The target is the NrdI protein: MKIVYFSLTGQTRRFVKKLDLDSYEVTETNPFYRIEEDYVVVAPTYDIEVTELINDFIEYSDNQMHLKGVAGGGNLNFANLFVFTAKDLAKKYNVPMLFAFEFSGTDLDVINFKKEVDKLEHNKNS

The starting design is a 93-residue minibinder: SEEEFRRKAERFKRSGNPYLRAIGEQMEHYLELLAKNDERSIRIAVDDIRRLIRAGNFDTAFTVVELLEIKGKDPEDVEKLEEEIDQGINEAR

Here is the predicted structure of the unmutated complex.
């Protein structure tokens, strides 16, 4: 399972670095990359222009067929806005919202996110 | 790069998202503080990171660390500061 992410303030990049999993960062210069394996998206909470880059990646070629879930980073002080970008992506592409974390995540967040990814991989093997 | 960081700060300050606006204001503040990239301004920025961690403002603390890295701070020192933020997040949870 590959981790595809976008990092706006560096916090999502720090979280993904702590996962120590195979990953791909979506940037303005590389959204049109065909992924050949199953992946989950990790997205910060952000504005519409950043959402468009993630949409471009998912909708490029057959990438959407490999998308298995979405996770979001945010700040609970924003209440109803907490991880709304990830929630919107999950709804748009009809995939599960797997996980939510604040800032660059706690050590427990890293452990629990890896468990959610393992569940996805285990279910596919059954 | 510092130019990409400044462009991002300007974009964040104009965002409809109050979270991004707050970060953009802080990015601009630290760009001005670190313009000379001298030992005094670096010491002030590092002291600010620790104060921000104690206050639970991890978003701004991480932003200052990123700017220090862009301005050429030793990668080992940057990693130590990032670990301090990680510890603060763990303790707050």
């Amino acid at each position: 399972m590959k981790i595809v992410y976008f990092s706006l303030t560096g916090q999502t990049r720090r979280f993904v670095k702590k996962l120590d999993l195979d990953s791909y960062e979506v940037t303005e210069t590389n959204p049109f990359y065909r992924i050949e394996e199953d992946y989950v998206v990790v997205a910060p909470t952000y504005d519409i222009e950043v959402t468009e880059l993630i949409n471009d990646f998912i909708e490029y070629s057959d990438n959407q067929m490999h998308l298995k879930g979405v996770a979001g980073g945010g700040n609970l002080n924003f209440a109803n806005l907490f991880v709304f970008t990830a929630k919107d992506l999950a709804k748009k592409y009809n995939v599960p919202m797997l996980f939510a974390f604040e800032f660059s995540g706690t050590d427990l967040d890293v452990i629990n996110f890896k468990k959610e990814v393992d569940k996805l991989e285990h279910n596919k093997n059954s | 790069s510092e130019e990409e960081f400044r462009r991002k700060a300007e974009r964040f300050k104009r965002s409809g998202n109050p979270y991004l606006r707050a970060i953009g204001e802080q990015m601009e503040h630290y760009l001005e503080l670190l313009a000379k990239n001298d030992e005094r301004s670096i010491r002030i920025a590092v002291d600010d990171i620790r104060r921000l961690i104690r206050a639970g403002n991890f978003d701004t603390a991480f932003t200052v660390v990123e700017l220090l890295e862009i301005k050429g701070k030793d990668p080992e020192d940057v990693e130590k500061l990032e670990e301090e933020i990680d510890q603060g997040i763990n303790e707050a949870r």

The site on NrdI is made largely of loops, L8 to G10, T45 to D47, the stretch around N75, and F103 to T106, beside a helix that presents Q11 and the basic R13, R14, K17 and K18. The binder lays helices 1 and 2 against target L8, Y46 and F78, helix 4 against Q11 and F103, and helix 5 from R14 across to D107. All structures here are models, and computation alone decides whether a change strengthens binding, weakens it or leaves it be. Each mutant is built on, and compared with, the best design so far, the incumbent.

The first mutant is E66D, in helix 4, where the glutamate only grazes target T9. It is predicted to impair binding, and the binder no longer has a reliable placement. Aspartate keeps the charge but is a methylene shorter, so reach may matter here.

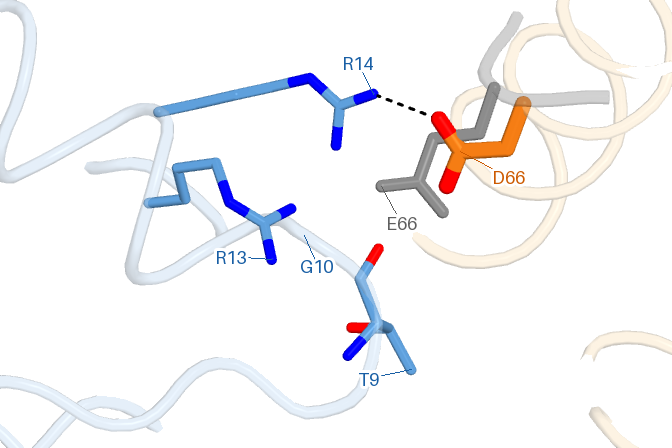
E66D near target T9, R13 and R14, with the old side chain gray, the new one orange and target residues blue. In every panel, a dashed line is a polar contact in that particular model; the description keeps to bonds found in a majority of the models.

G16P/D86E pairs a loop glycine that has no steady target contact with a helix 5 aspartate that forms salt bridges to target R14 and K18. The predicted loss is large, with no dependable pose. Proline could strain the loop, or the longer acid could misalign the bridges; the pair does not tell us which.

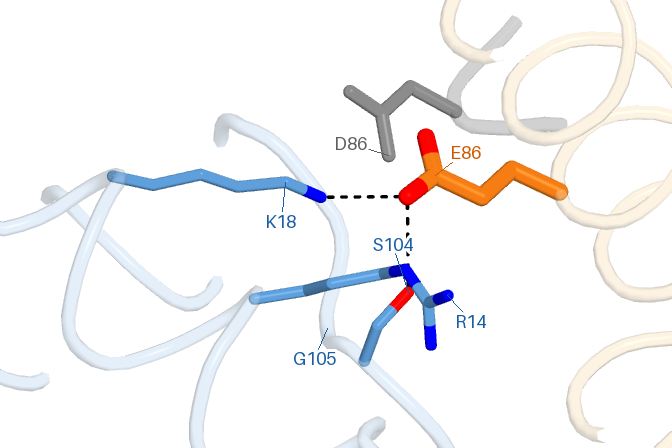
D86E beside target R14 and K18.

In F62M/E79A, the helix 4 phenylalanine lies on target G10, Q11 and R14, and the helix 5 glutamate pairs with R14 and K17. Modelled binding is essentially unchanged, and the incumbent stays. Methionine covers the same patch, while alanine gives up the salt bridges. Those bridges may be dispensable, or offset by small rearrangements such as binder Y19 settling on target Y46.

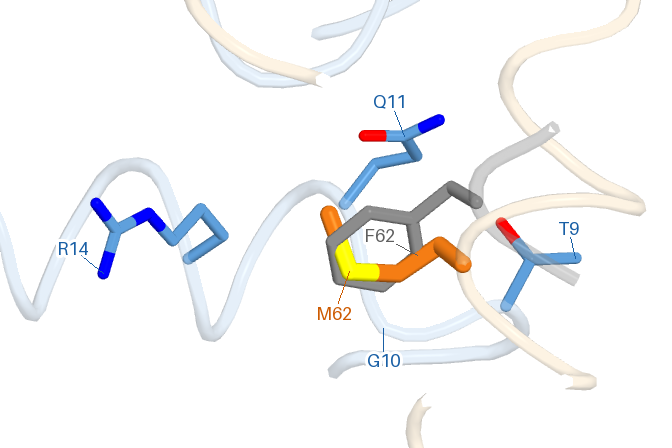
F62M with target G10, Q11 and R14.

F12Y/N90E touches opposite ends of the interface. Binder F12, in helix 1, rests on target L8 and T9; N90, in helix 5, lies against T106 and hydrogen-bonds to D107, including its backbone. The modelled interaction gets much weaker and loses any defined geometry. Glutamate would replace a hydrogen-bond donor with a negative charge beside an aspartate, though the new tyrosine hydroxyl may contribute too.

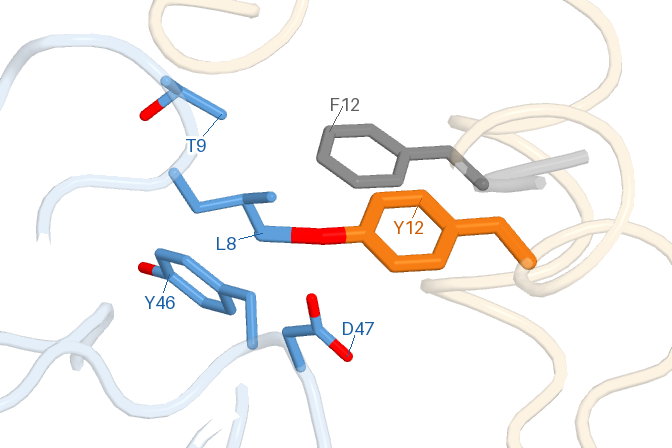
F12Y among target L8, T9, Y46 and D47.

Y30F/N90E combines the same substitution facing target D107 with one at a helix 2 tyrosine that has no lasting target contact. Again there is a large predicted loss and no trustworthy pose. As the shared substitution, N90E is the natural suspect, although it is never tested alone.

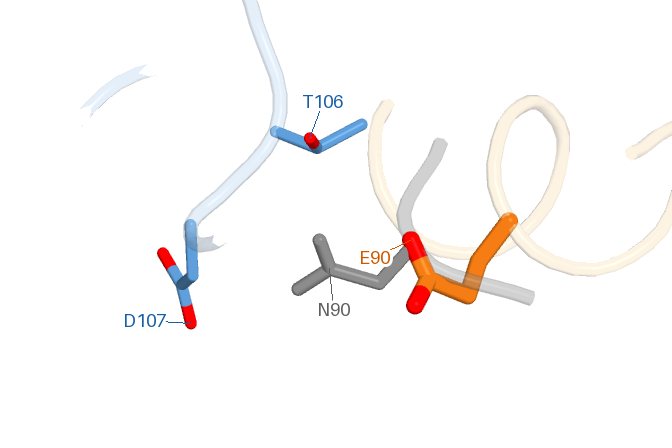
N90E next to target T106 and D107.

F62Y adds a hydroxyl to the ring lying over target G10, Q11 and R14. The prediction is a draw, so phenylalanine stays. Tyrosine holds Q11 and R14 but leaves G10, and binder R11 picks up a salt bridge to target E28, to no net benefit.

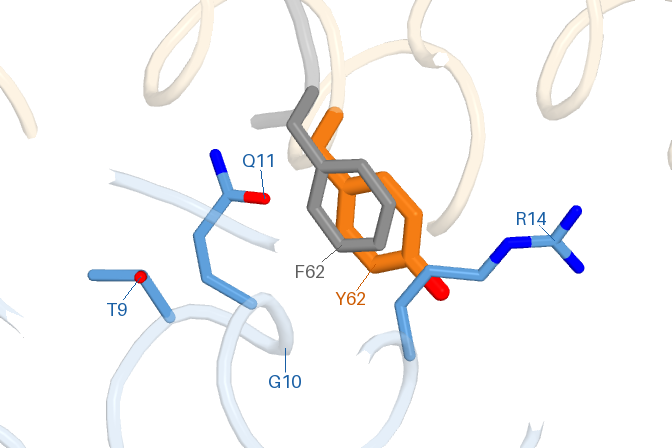
F62Y with target G10, Q11 and R14.

F62W puts a larger ring on that same patch. Predicted binding holds level, and the incumbent is retained. Tryptophan also sits on target Q11 and R14 without G10, suggesting a surface open enough to accept several large side chains without rewarding extra bulk.

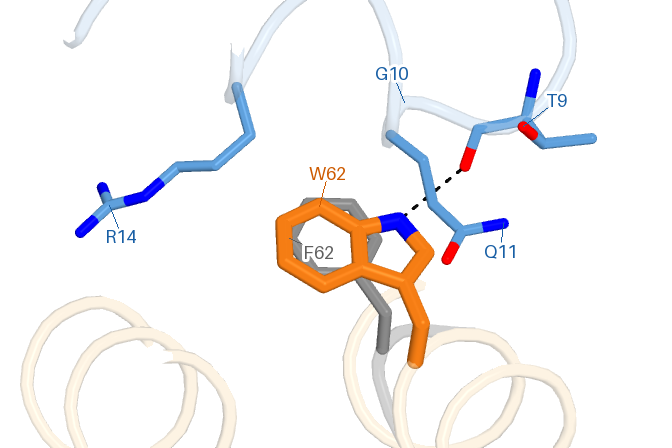
F62W with target G10, Q11 and R14.

I89W replaces a helix 5 isoleucine nestled against target F103 and T106. This is predicted to impair binding, and the complex cannot be placed with confidence. There is probably too little room against this loop for an indole.

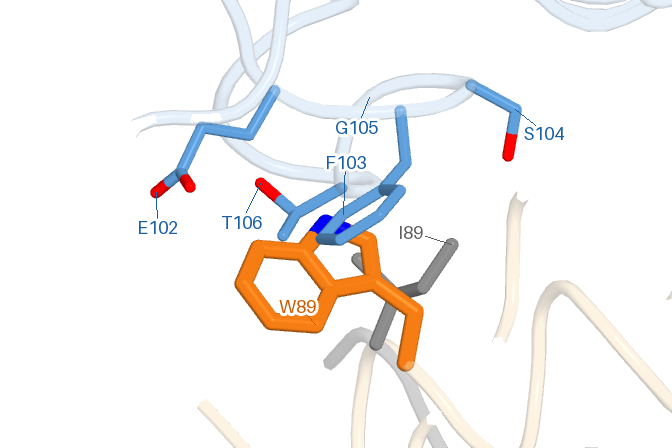
I89W against the target segment from E102 to T106.

E69K/R93E reverses two charges, at a helix 4 glutamate with no steady target contact and at the C-terminal arginine, which leans on target T106. The result is a predicted gain, and this becomes the incumbent. E93 still touches T106, but it lies near target E102, while K69 lies near target R13 and binder E4 near target E28. These are all like-charge pairs, so the contacts do not explain the gain.

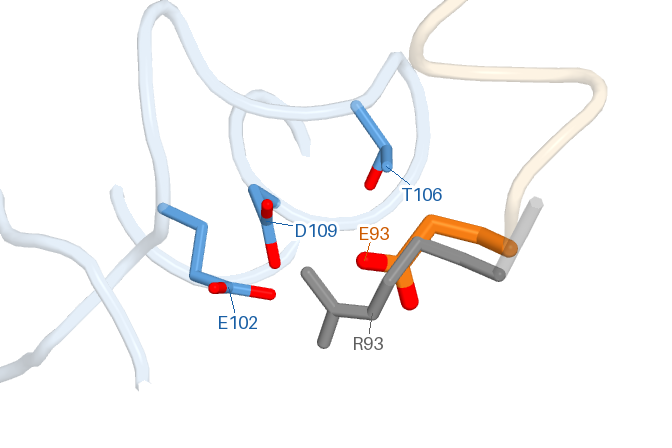
R93E with target E102, T106 and D109.

N90Y alters only the asparagine that hydrogen-bonds to target D107. The modelled interaction gets weaker. Tyrosine finds no stable partner, and nearby packing loosens, with binder D86 no longer lying on target K18 nor I89 on T106. The small amide seems to pin this end of helix 5 in a way the ring cannot.

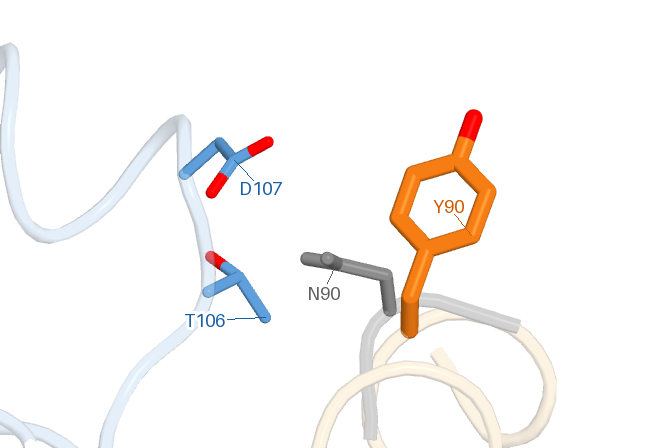
N90Y next to target T106 and D107.

T63V exchanges a hydroxyl for a methyl in helix 4, where the threonine just brushes target T9. It is predicted to improve binding and is carried forward. Valine touches T9 just as lightly, so no new contact accounts for this. Perhaps a nonpolar group of the same shape is cheaper to bury than a hydroxyl.

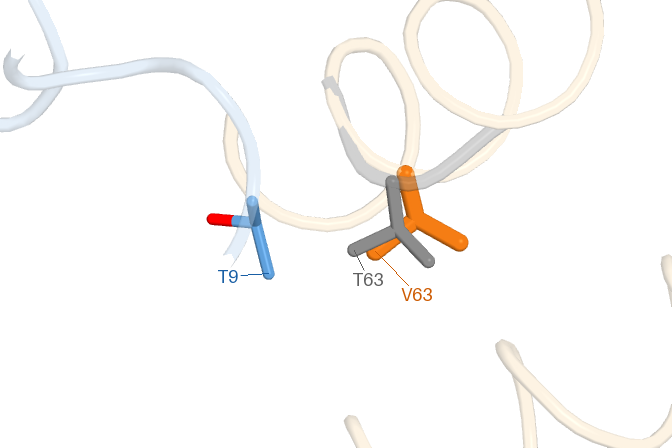
T63V beside target T9.

E82L/E93R changes a helix 5 glutamate that both lies along target R14 and pairs with its charge, and restores arginine at the terminus, where E93 by now has no steady contact. Binding strengthens in the model, making this the incumbent. Leucine keeps the packing on R14, plausibly using the arginine's aliphatic stem, while R93 rests on target T106 and bridges to D109. Binder R11 also pairs with target E28 and P18 meets L81, though Y19 and I89 shed some contacts. Either substitution could be responsible.

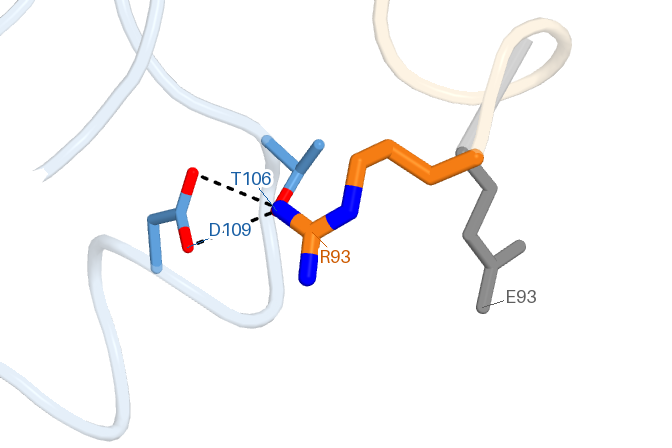
E93R with target T106 and D109.

F12M puts a flexible side chain in place of the ring resting on target L8. There is no appreciable predicted change, and it is not adopted. Methionine only skims L8, while binder M27 comes to lie on target T9, perhaps in compensation.

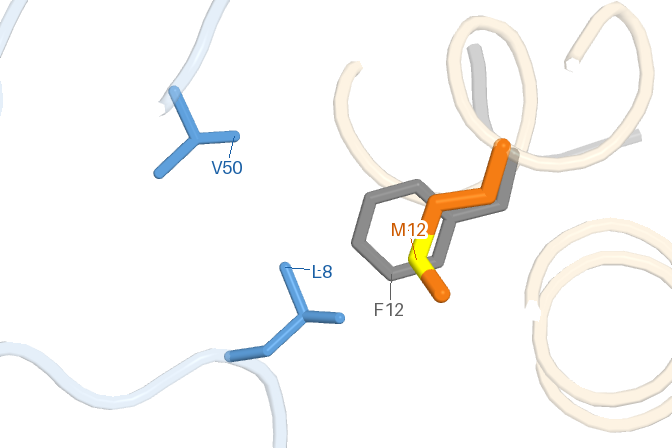
F12M near target L8 and V50.

In E66K/L82I, the glutamate now packs against target T9 and forms a salt bridge with R13, and the leucine lies on R14. A large predicted loss follows, with no credible pose. Lysine would face R13 with the same charge, and the earlier aspartate result also suggests that position 66 is particular. Still, a β-branched isoleucine in helix 5 may share the blame.

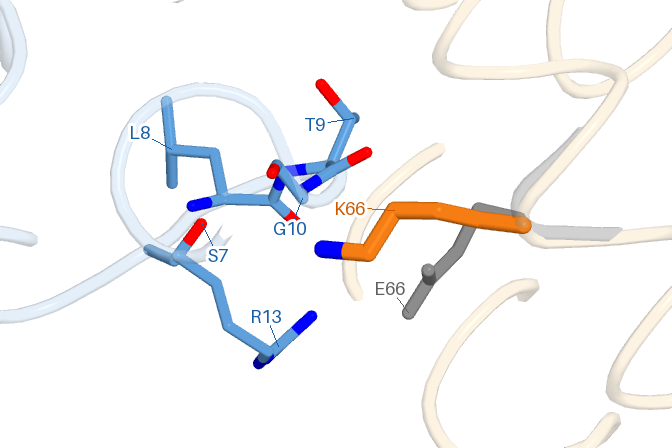
E66K overlaid on the earlier design's pose, with target T9 and R13.

E66L/N90H replaces the binder's partners for target R13 and D107 together. It is predicted to impair binding severely, leaving the docking uncertain. Leucine cannot make the salt bridge and histidine may not reproduce the amide's hydrogen bonds, but their effects cannot be separated.

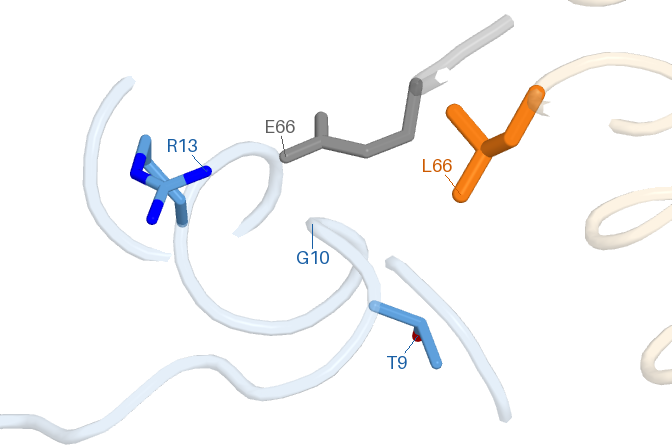
E66L with target T9, G10 and R13.

P18W/N90K changes a helix 2 proline that sits on target F78 and L81, along with the asparagine bonded to D107. The modelled interaction gets far weaker, and no convincing arrangement emerges. Lysine complements the aspartate's charge, yet may be too long to recover the backbone hydrogen bond. Tryptophan could equally be crowding the proline's site.

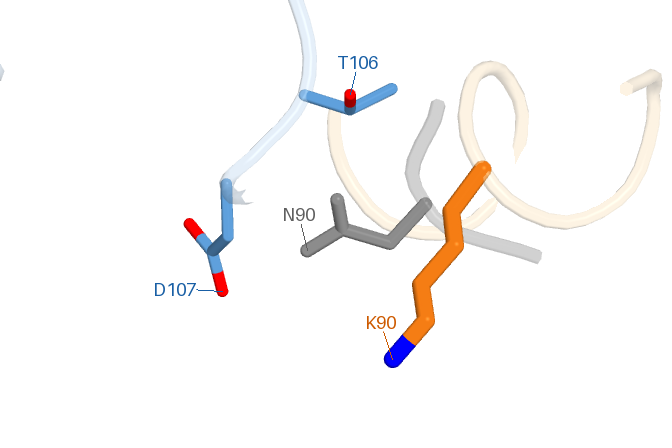
N90K next to target T106 and D107.

F12M/N57D revisits the ring on target L8 and adds a substitution in the loop before helix 4, where the asparagine has no steady target contact. This gives a predicted gain and a new incumbent. M12 now lies on both L8 and Y46, and binder Y19 and L20 add packing on target N77 and F78, although contacts from K8, R11 and P18 are lost. Since F12M alone was neutral, the gain seems to need N57D, by itself or in combination. D57 has no steady target contact either, so it presumably acts indirectly, perhaps by stabilizing the start of helix 4.

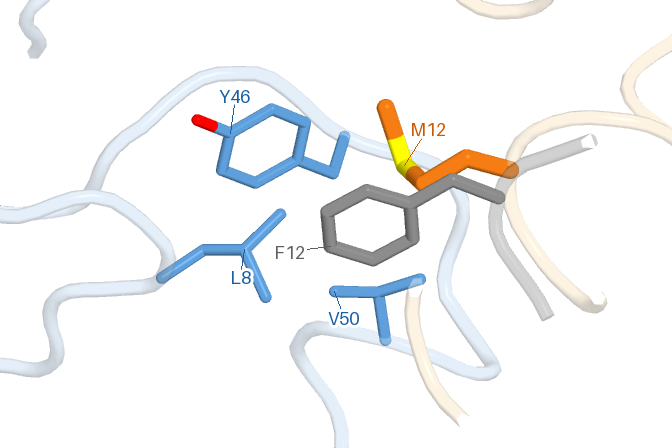
F12M with target L8, Y46 and V50.

F62I/E79I replaces the ring that now spans target G10, Q11, R14 and S104, and the glutamate paired with R14 and K17. The predicted loss is large. I62 keeps only Q11 and R14, and I79 makes no stable contact. Losing G10 or these salt bridges was tolerated earlier, so the contacts are an incomplete explanation. The β-branched side chains may suit these helices poorly.

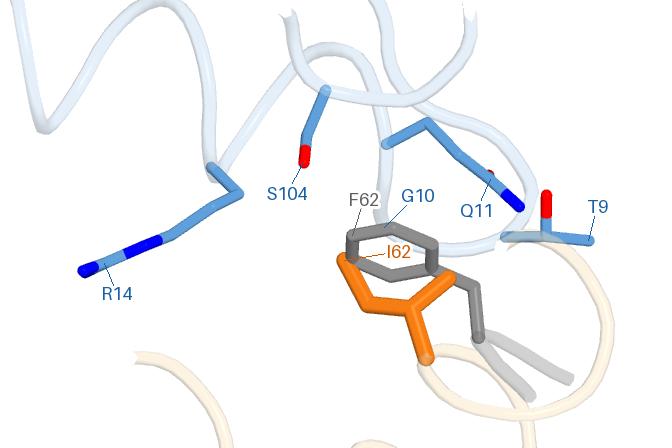
F62I with target G10, Q11, R14 and S104.

I89K/R93G alters the isoleucine and arginine that lie on target T106, the arginine now also pairing with E102. Modelled binding falls sharply, and the binder has no well-defined position. Lysine brings charge to a hydrophobic contact and glycine removes a side chain altogether, so either or both could release the C-terminal end.

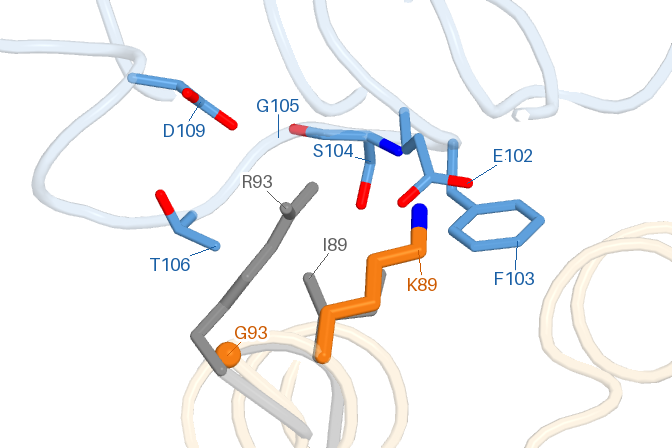
I89K/R93G overlaid on the earlier design's pose, with target E102, F103, T106 and D109.

The best design overall is the one produced by F12M/N57D: SEEEFRRKAERMKRSGNPYLRAIGEQMEHYLELLAKNDERSIRIAVDDIRRLIRAGDFDTAFVVVELLKIKGKDPEDVEKLLEEIDQGINEAR

It carries F12M, N57D, T63V, E69K and E82L, with R93 back as it began. It is predicted to bind far better than the starting design, through a confidently modelled interface.

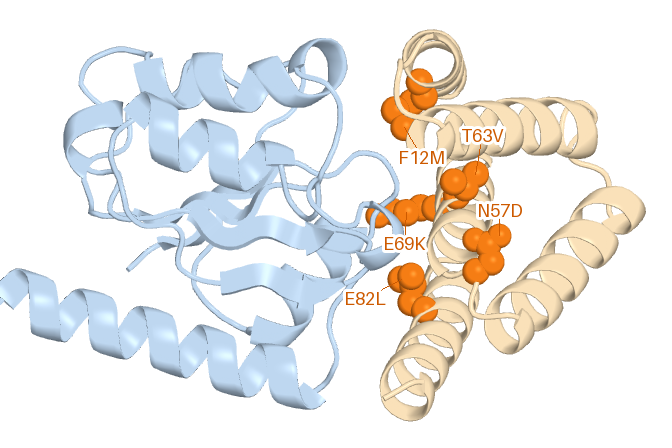
The final complex, with the target pale blue, the binder pale orange and side chains that differ from the start as orange spheres.

For this target, the predictions favor nonpolar packing bordered by polar groups of the right length. Binder position 62 takes an aromatic ring or methionine over target Q11 and R14, position 63 prefers valine beside T9, leucine at 82 serves along R14, and isoleucine at 89 fits against T106. At the other end, binder M12, Y19 and L20 cover target L8, Y46 and F78, with aspartate at 57 apparently helping indirectly.

Among the polar positions, the models most clearly favor glutamate at 66, facing target R13, and asparagine at 90, bonded to D107. Every mutant altering either has a predicted loss, including one single substitution at each. Binder D86, paired with target R14 and K18, and R93, near the acidic E102 and D109, are reasonable to keep on less direct evidence. F58 and D59, against target F103 and Q11, persist but are untested. The predictions argue against large rings at 89 or 90, a shorter acid at 66, and isoleucines at 62 and 79 together. They also caution against designing by charge alone, since the salt bridges at 79 and 82 are each given up in a mutant with no predicted loss.